Mutations in a minibinder against a Flavobacteriaceae DUF7793 domain-containing protein

The starting design is a 63-residue minibinder that lays two helices, joined by a loop, against a DUF7793 domain-containing protein from Flavobacteriaceae.

Target sequence: MENNKKCNKAKFWLDQDILFCKFKKGQCTKKFREEFSEDYVKTISSLSGDSYFPLLVDLRALKAKQAFAVIQVIANNSELRSVILCKSFVVRSLYIRFVLLALGGIYDPIIPNKIYKNYNKAISYSLETNQFFNALS

Starting binder sequence: MSEAERAMERRPLKFLKYLRVVLTDFLRRAEAGGGSSAEDVAFSRRALAEVERQIEEARARLA

The first helix supplies most of the interface. Binder Phe15 sits among target Tyr52, Ser82, Leu85 and Phe133, while binder Tyr18 hydrogen-bonds to the backbone of target Leu85 and lies along the target helix bearing Thr129, Phe132, Phe133 and Leu136. From the second helix, binder Asp40, Phe43 and Ser44 meet the target loop around Tyr107 and Pro109. All structures here are computed, and every judgment about binding comes from a prediction of the interface, not a measurement.

The first step, S36R, is predicted to stabilize the complex. Ser36 in the binder loop has no steady partner, whereas the longer arginine reaches target Tyr107, which may help in this sequence context. The variant becomes the current lead.

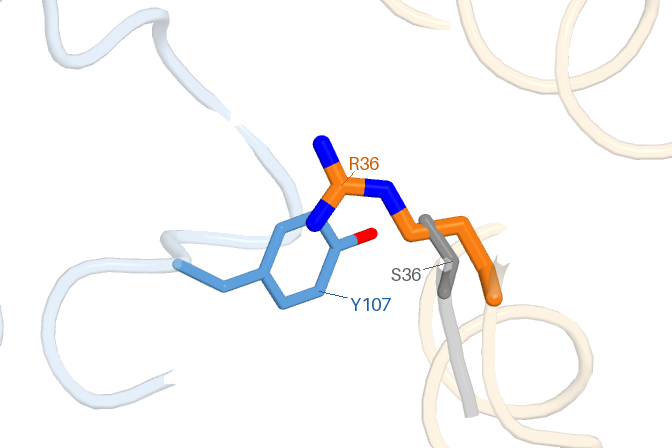
S36R beside target Tyr107, with the old side chain in gray, the new one in orange and target residues in blue. Here and below, any dashes link polar atoms that lie close in one sampled model; the text counts only contacts that most of the models share.

Y18M lowers predicted affinity and is not kept. Methionine retains much of the hydrophobic packing but gives up target Thr129 and the hydrogen bond to the Leu85 backbone, and binder Phe15 and Val22 also lose contacts. The site appears to favor a ring tipped with a hydroxyl group.

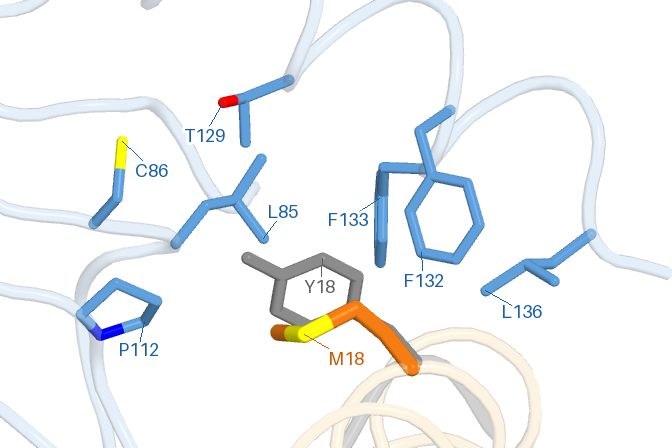
Y18M among target Leu85, Thr129, Phe132, Phe133 and Leu136.

K14L underperforms the current lead in silico and is dropped. Leucine at this first-helix position still touches target Phe133 and Leu136, but cannot make the lysine's hydrogen bond to the Asn134 backbone. The bond from binder Lys17 to target Ser137 also disappears, suggesting that this end of the target prefers hydrogen-bond donors.

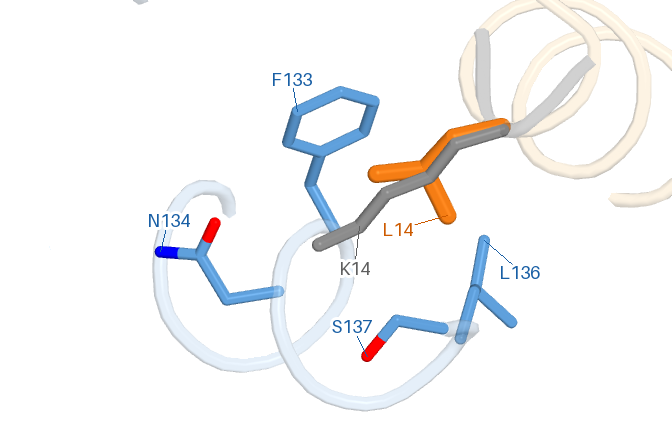
K14L near target Phe133, Asn134, Leu136 and Ser137.

The pair L19M+R36I is predicted to destabilize the complex, so the current lead stands. In the first helix, Met19 rests on target Ile110, which Leu19 only grazes, but binder Ala47 loses its contact there and Ile36 leaves target Tyr107. The step does not separate the two mutations' effects.

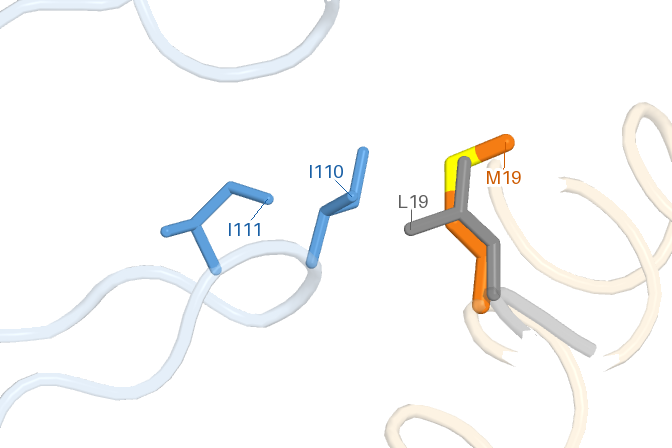
L19M beside target Ile110 and Ile111.

With V21L+R36A, predicted affinity is lower, and neither mutation is retained. Leucine extends the first helix's contact from target Phe132 to Leu136, while alanine falls short of target Tyr107. The cost could come from the shorter loop side chain, the bulkier leucine or both.

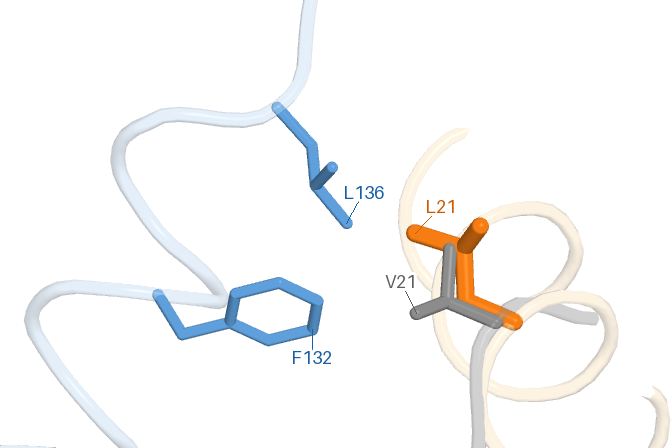
V21L beside target Phe132 and Leu136.

Y18V is predicted to be severely damaging and is discarded. The variant cannot be placed reliably on the target. Valine is probably too short to span the surface from target Leu85 to Phe132, and it has no hydroxyl for the backbone hydrogen bond.

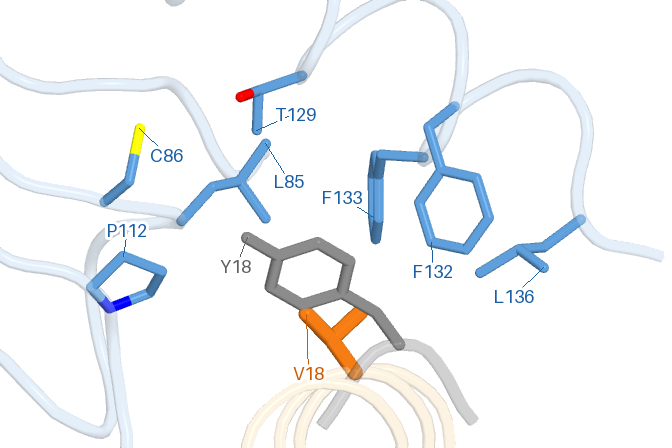
Y18V laid onto the earlier design's pose, with target Leu85, Thr129, Phe132 and Phe133.

K14R+L19K outperforms the current lead in silico, and both mutations are carried forward. Arg14 stays against target Phe133, with the backbone hydrogen bond moving from Asn134 to Leu136. Lys19 replaces a marginal leucine contact with packing against target Ile110 and a hydrogen bond to the Arg81 backbone. Binder Leu23, Asp40 and Ser44 also gain contacts with target Tyr107 or Pro109. Long side chains with donor tips plausibly suit a surface that mixes hydrophobic groups with exposed backbone, although neither mutation can be credited alone.

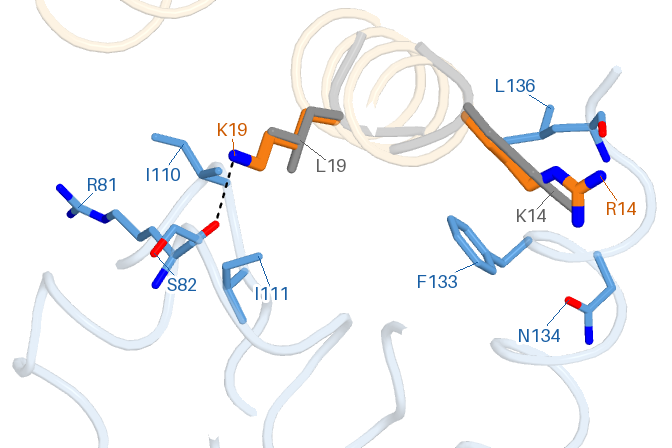
K14R+L19K with target Arg81, Ile110, Phe133, Asn134 and Leu136.

Repeated on this new background, Y18V gives much lower predicted affinity and is again set aside. No dependable binding pose emerges, so the new contacts apparently cannot replace the tyrosine's packing and its bond to target Leu85.

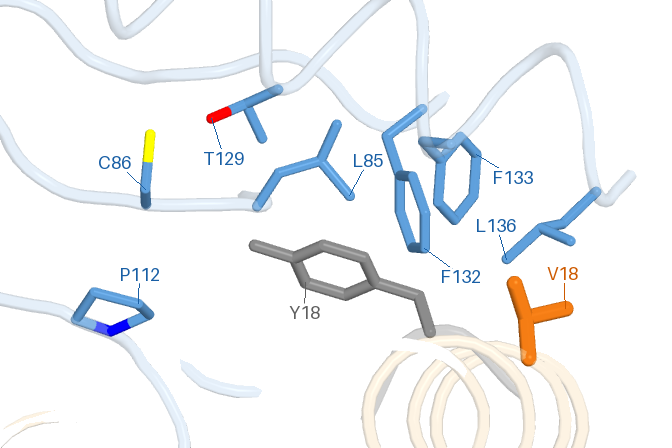
Y18V with target Leu85, Thr129, Phe132 and Phe133.

R36I on its own is predicted to be tolerated, and the current lead keeps its arginine. Here isoleucine does touch target Tyr107, although binder Asp40 loses its hold on that residue. A positive charge at binder position 36 seems unnecessary in this background.

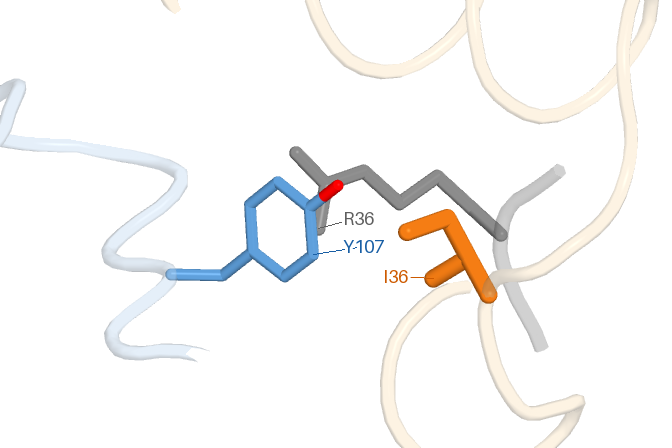
R36I beside target Tyr107.

Predicted affinity is higher with V22N, which joins the current lead. This first-helix position trades a nonpolar contact with target Pro112 for a hydrogen bond to the Ile110 backbone. The small amide probably satisfies an exposed polar group of the target loop, and the gain comes despite lost contacts at binder Asp40 and Ala47.

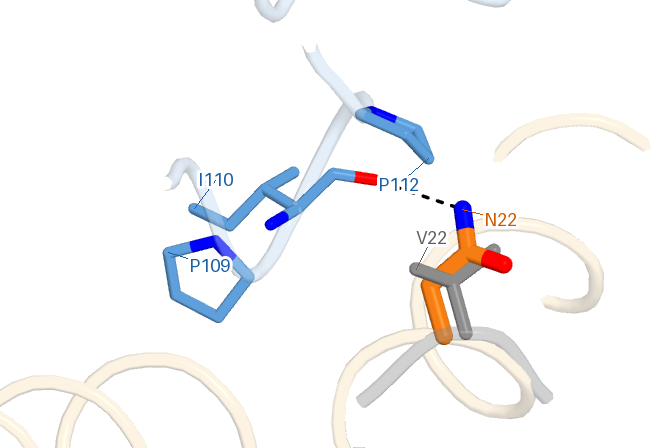
V22N near target Pro109, Ile110 and Pro112.

R36P leaves predicted affinity about the same and is not adopted. Proline gives up the contact with target Tyr107, while binder Arg11 picks up one with target Ser51. The loop's contact therefore looks dispensable at this stage.

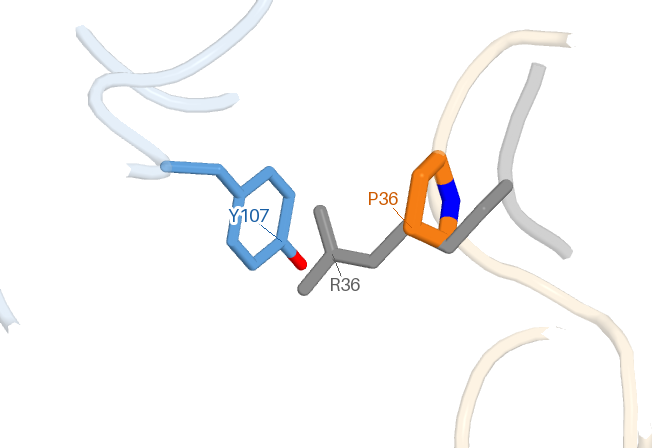
R36P beside target Tyr107.

P12F is predicted to be advantageous and is carried forward. Both residues only brush target Tyr52, so direct contact does not explain the result. Removing a proline may make the first helix more regular, which would fit the new hydrogen bond from neighboring binder Arg11 to the backbone of target Asp50.

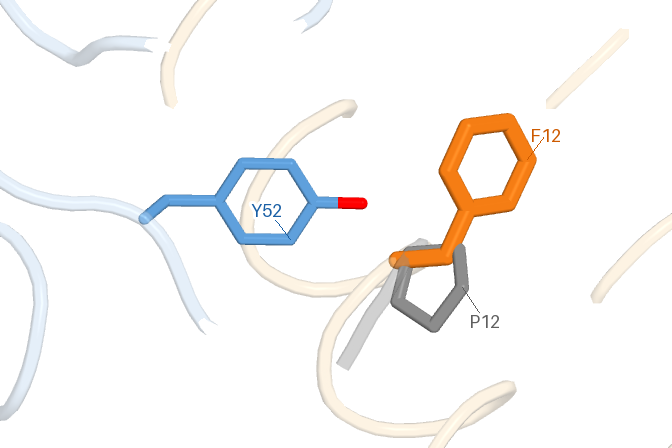
P12F beside target Tyr52.

F15D is predicted to destabilize the complex greatly and is rejected. Phe15 occupies a largely hydrophobic site that includes target Tyr52, Ile84, Leu85, Ile111 and Phe133, whereas the aspartate variant has no reliable placement. Burying a short, charged side chain there is likely to be costly.

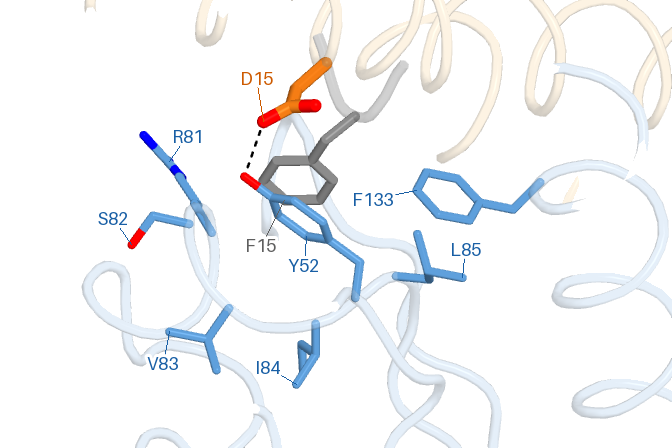
F15D among target Tyr52, Ile84, Leu85 and Phe133.

The combination R11E+K19Y underperforms by a wide margin in silico and is not kept. Glu11 loses the arginine's salt bridge and hydrogen bond to target Asp50, and the binder takes a different pose, in which Tyr19 bonds to the backbone of target Leu85 instead of Arg81. Charge repulsion at Asp50 and the bulk of the new ring could each contribute.

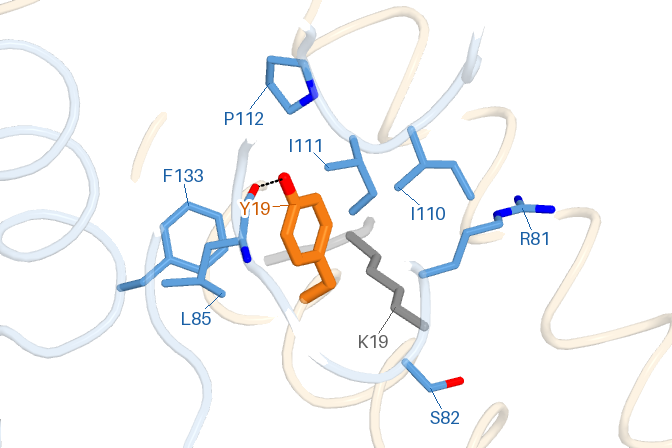
K19Y with target Arg81, Leu85, Ile110, Ile111 and Phe133.

F15M+K17I performs about as well as the current lead in silico and does not replace it. Methionine keeps target Tyr52, Leu85 and Phe133 from the ring's wider set of partners, and nearby binder Ile17 settles against target Leu136, which the lysine hardly reaches. A flexible hydrophobic residue may suffice at binder position 15, though Ile17 could be offsetting a loss.

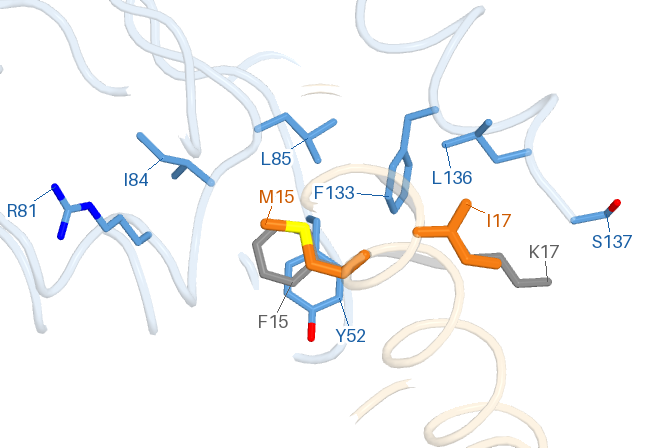
F15M+K17I with target Tyr52, Leu85, Phe133 and Leu136.

In the second helix, F43D is predicted to be tolerated, leaving the current lead unchanged. Aspartate loses the ring's contacts with target Arg81, Pro109 and Ile110, which suggests that they contribute little.

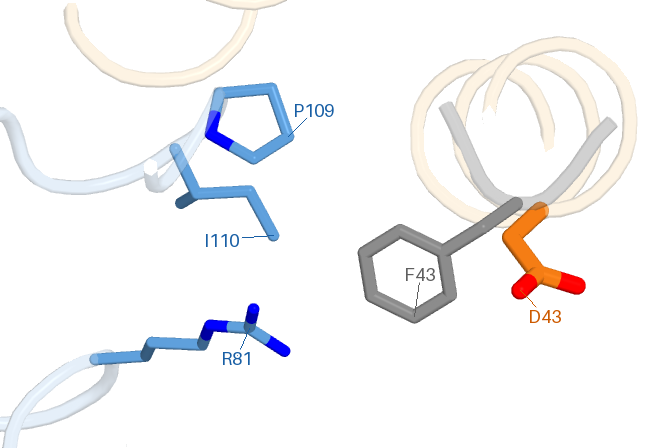
F43D near target Arg81, Pro109 and Ile110.

F43A has little effect on predicted affinity and is not retained. Alanine also makes no steady contact with the target, supporting the inference that the ring's packing is peripheral.

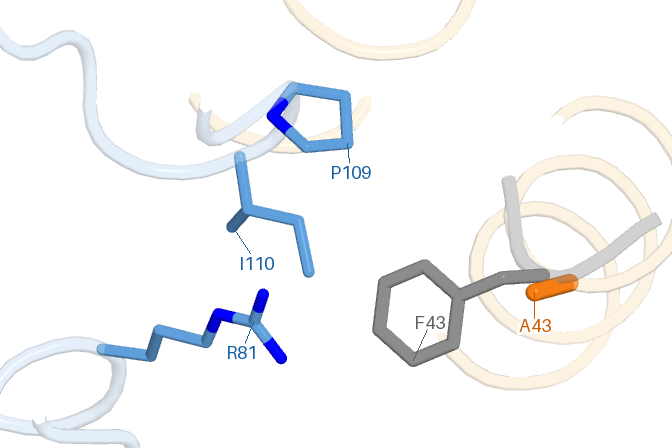
F43A near target Arg81, Pro109 and Ile110.

The best design overall carries P12F+K14R+L19K+V22N+S36R. Its predicted affinity is much higher than that of the starting design, and its interface is modelled with confidence.

Final binder sequence: MSEAERAMERRFLRFLKYKRVNLTDFLRRAEAGGGRSAEDVAFSRRALAEVERQIEEARARLA

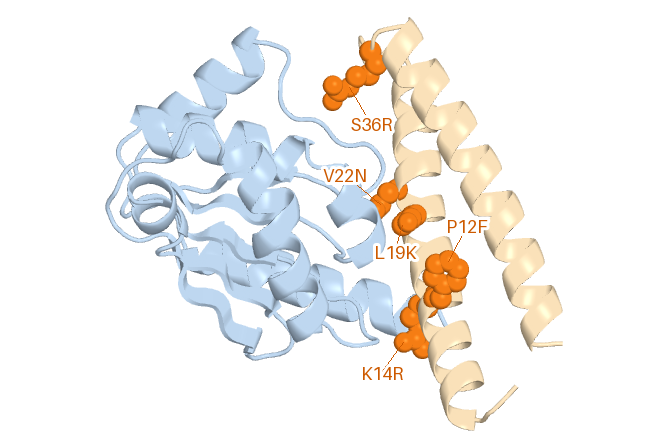
The whole final complex, with the target in pale blue, the binder in pale orange and the side chains that differ from the start as orange spheres.

The predictions favor a binder whose first helix carries the interface, anchored by Tyr18 and a large hydrophobic residue at position 15 against target Leu85 and Phe133. Around this core they favor side chains that hydrogen-bond to the target backbone: binder Asn22 to Ile110, Arg14 and Lys19 (introduced as a pair) to Leu136 and Arg81, and probably Arg11, which also forms a salt bridge with target Asp50. Phenylalanine is preferred to proline at binder position 12. Position 43 is permissive, and arginine at 36 improves on serine but is replaceable in later backgrounds. The changes predicted to be worth avoiding are an aliphatic residue at 18, aspartate at 15, leucine in place of the donor at 14, and glutamate at 11 combined with tyrosine at 19.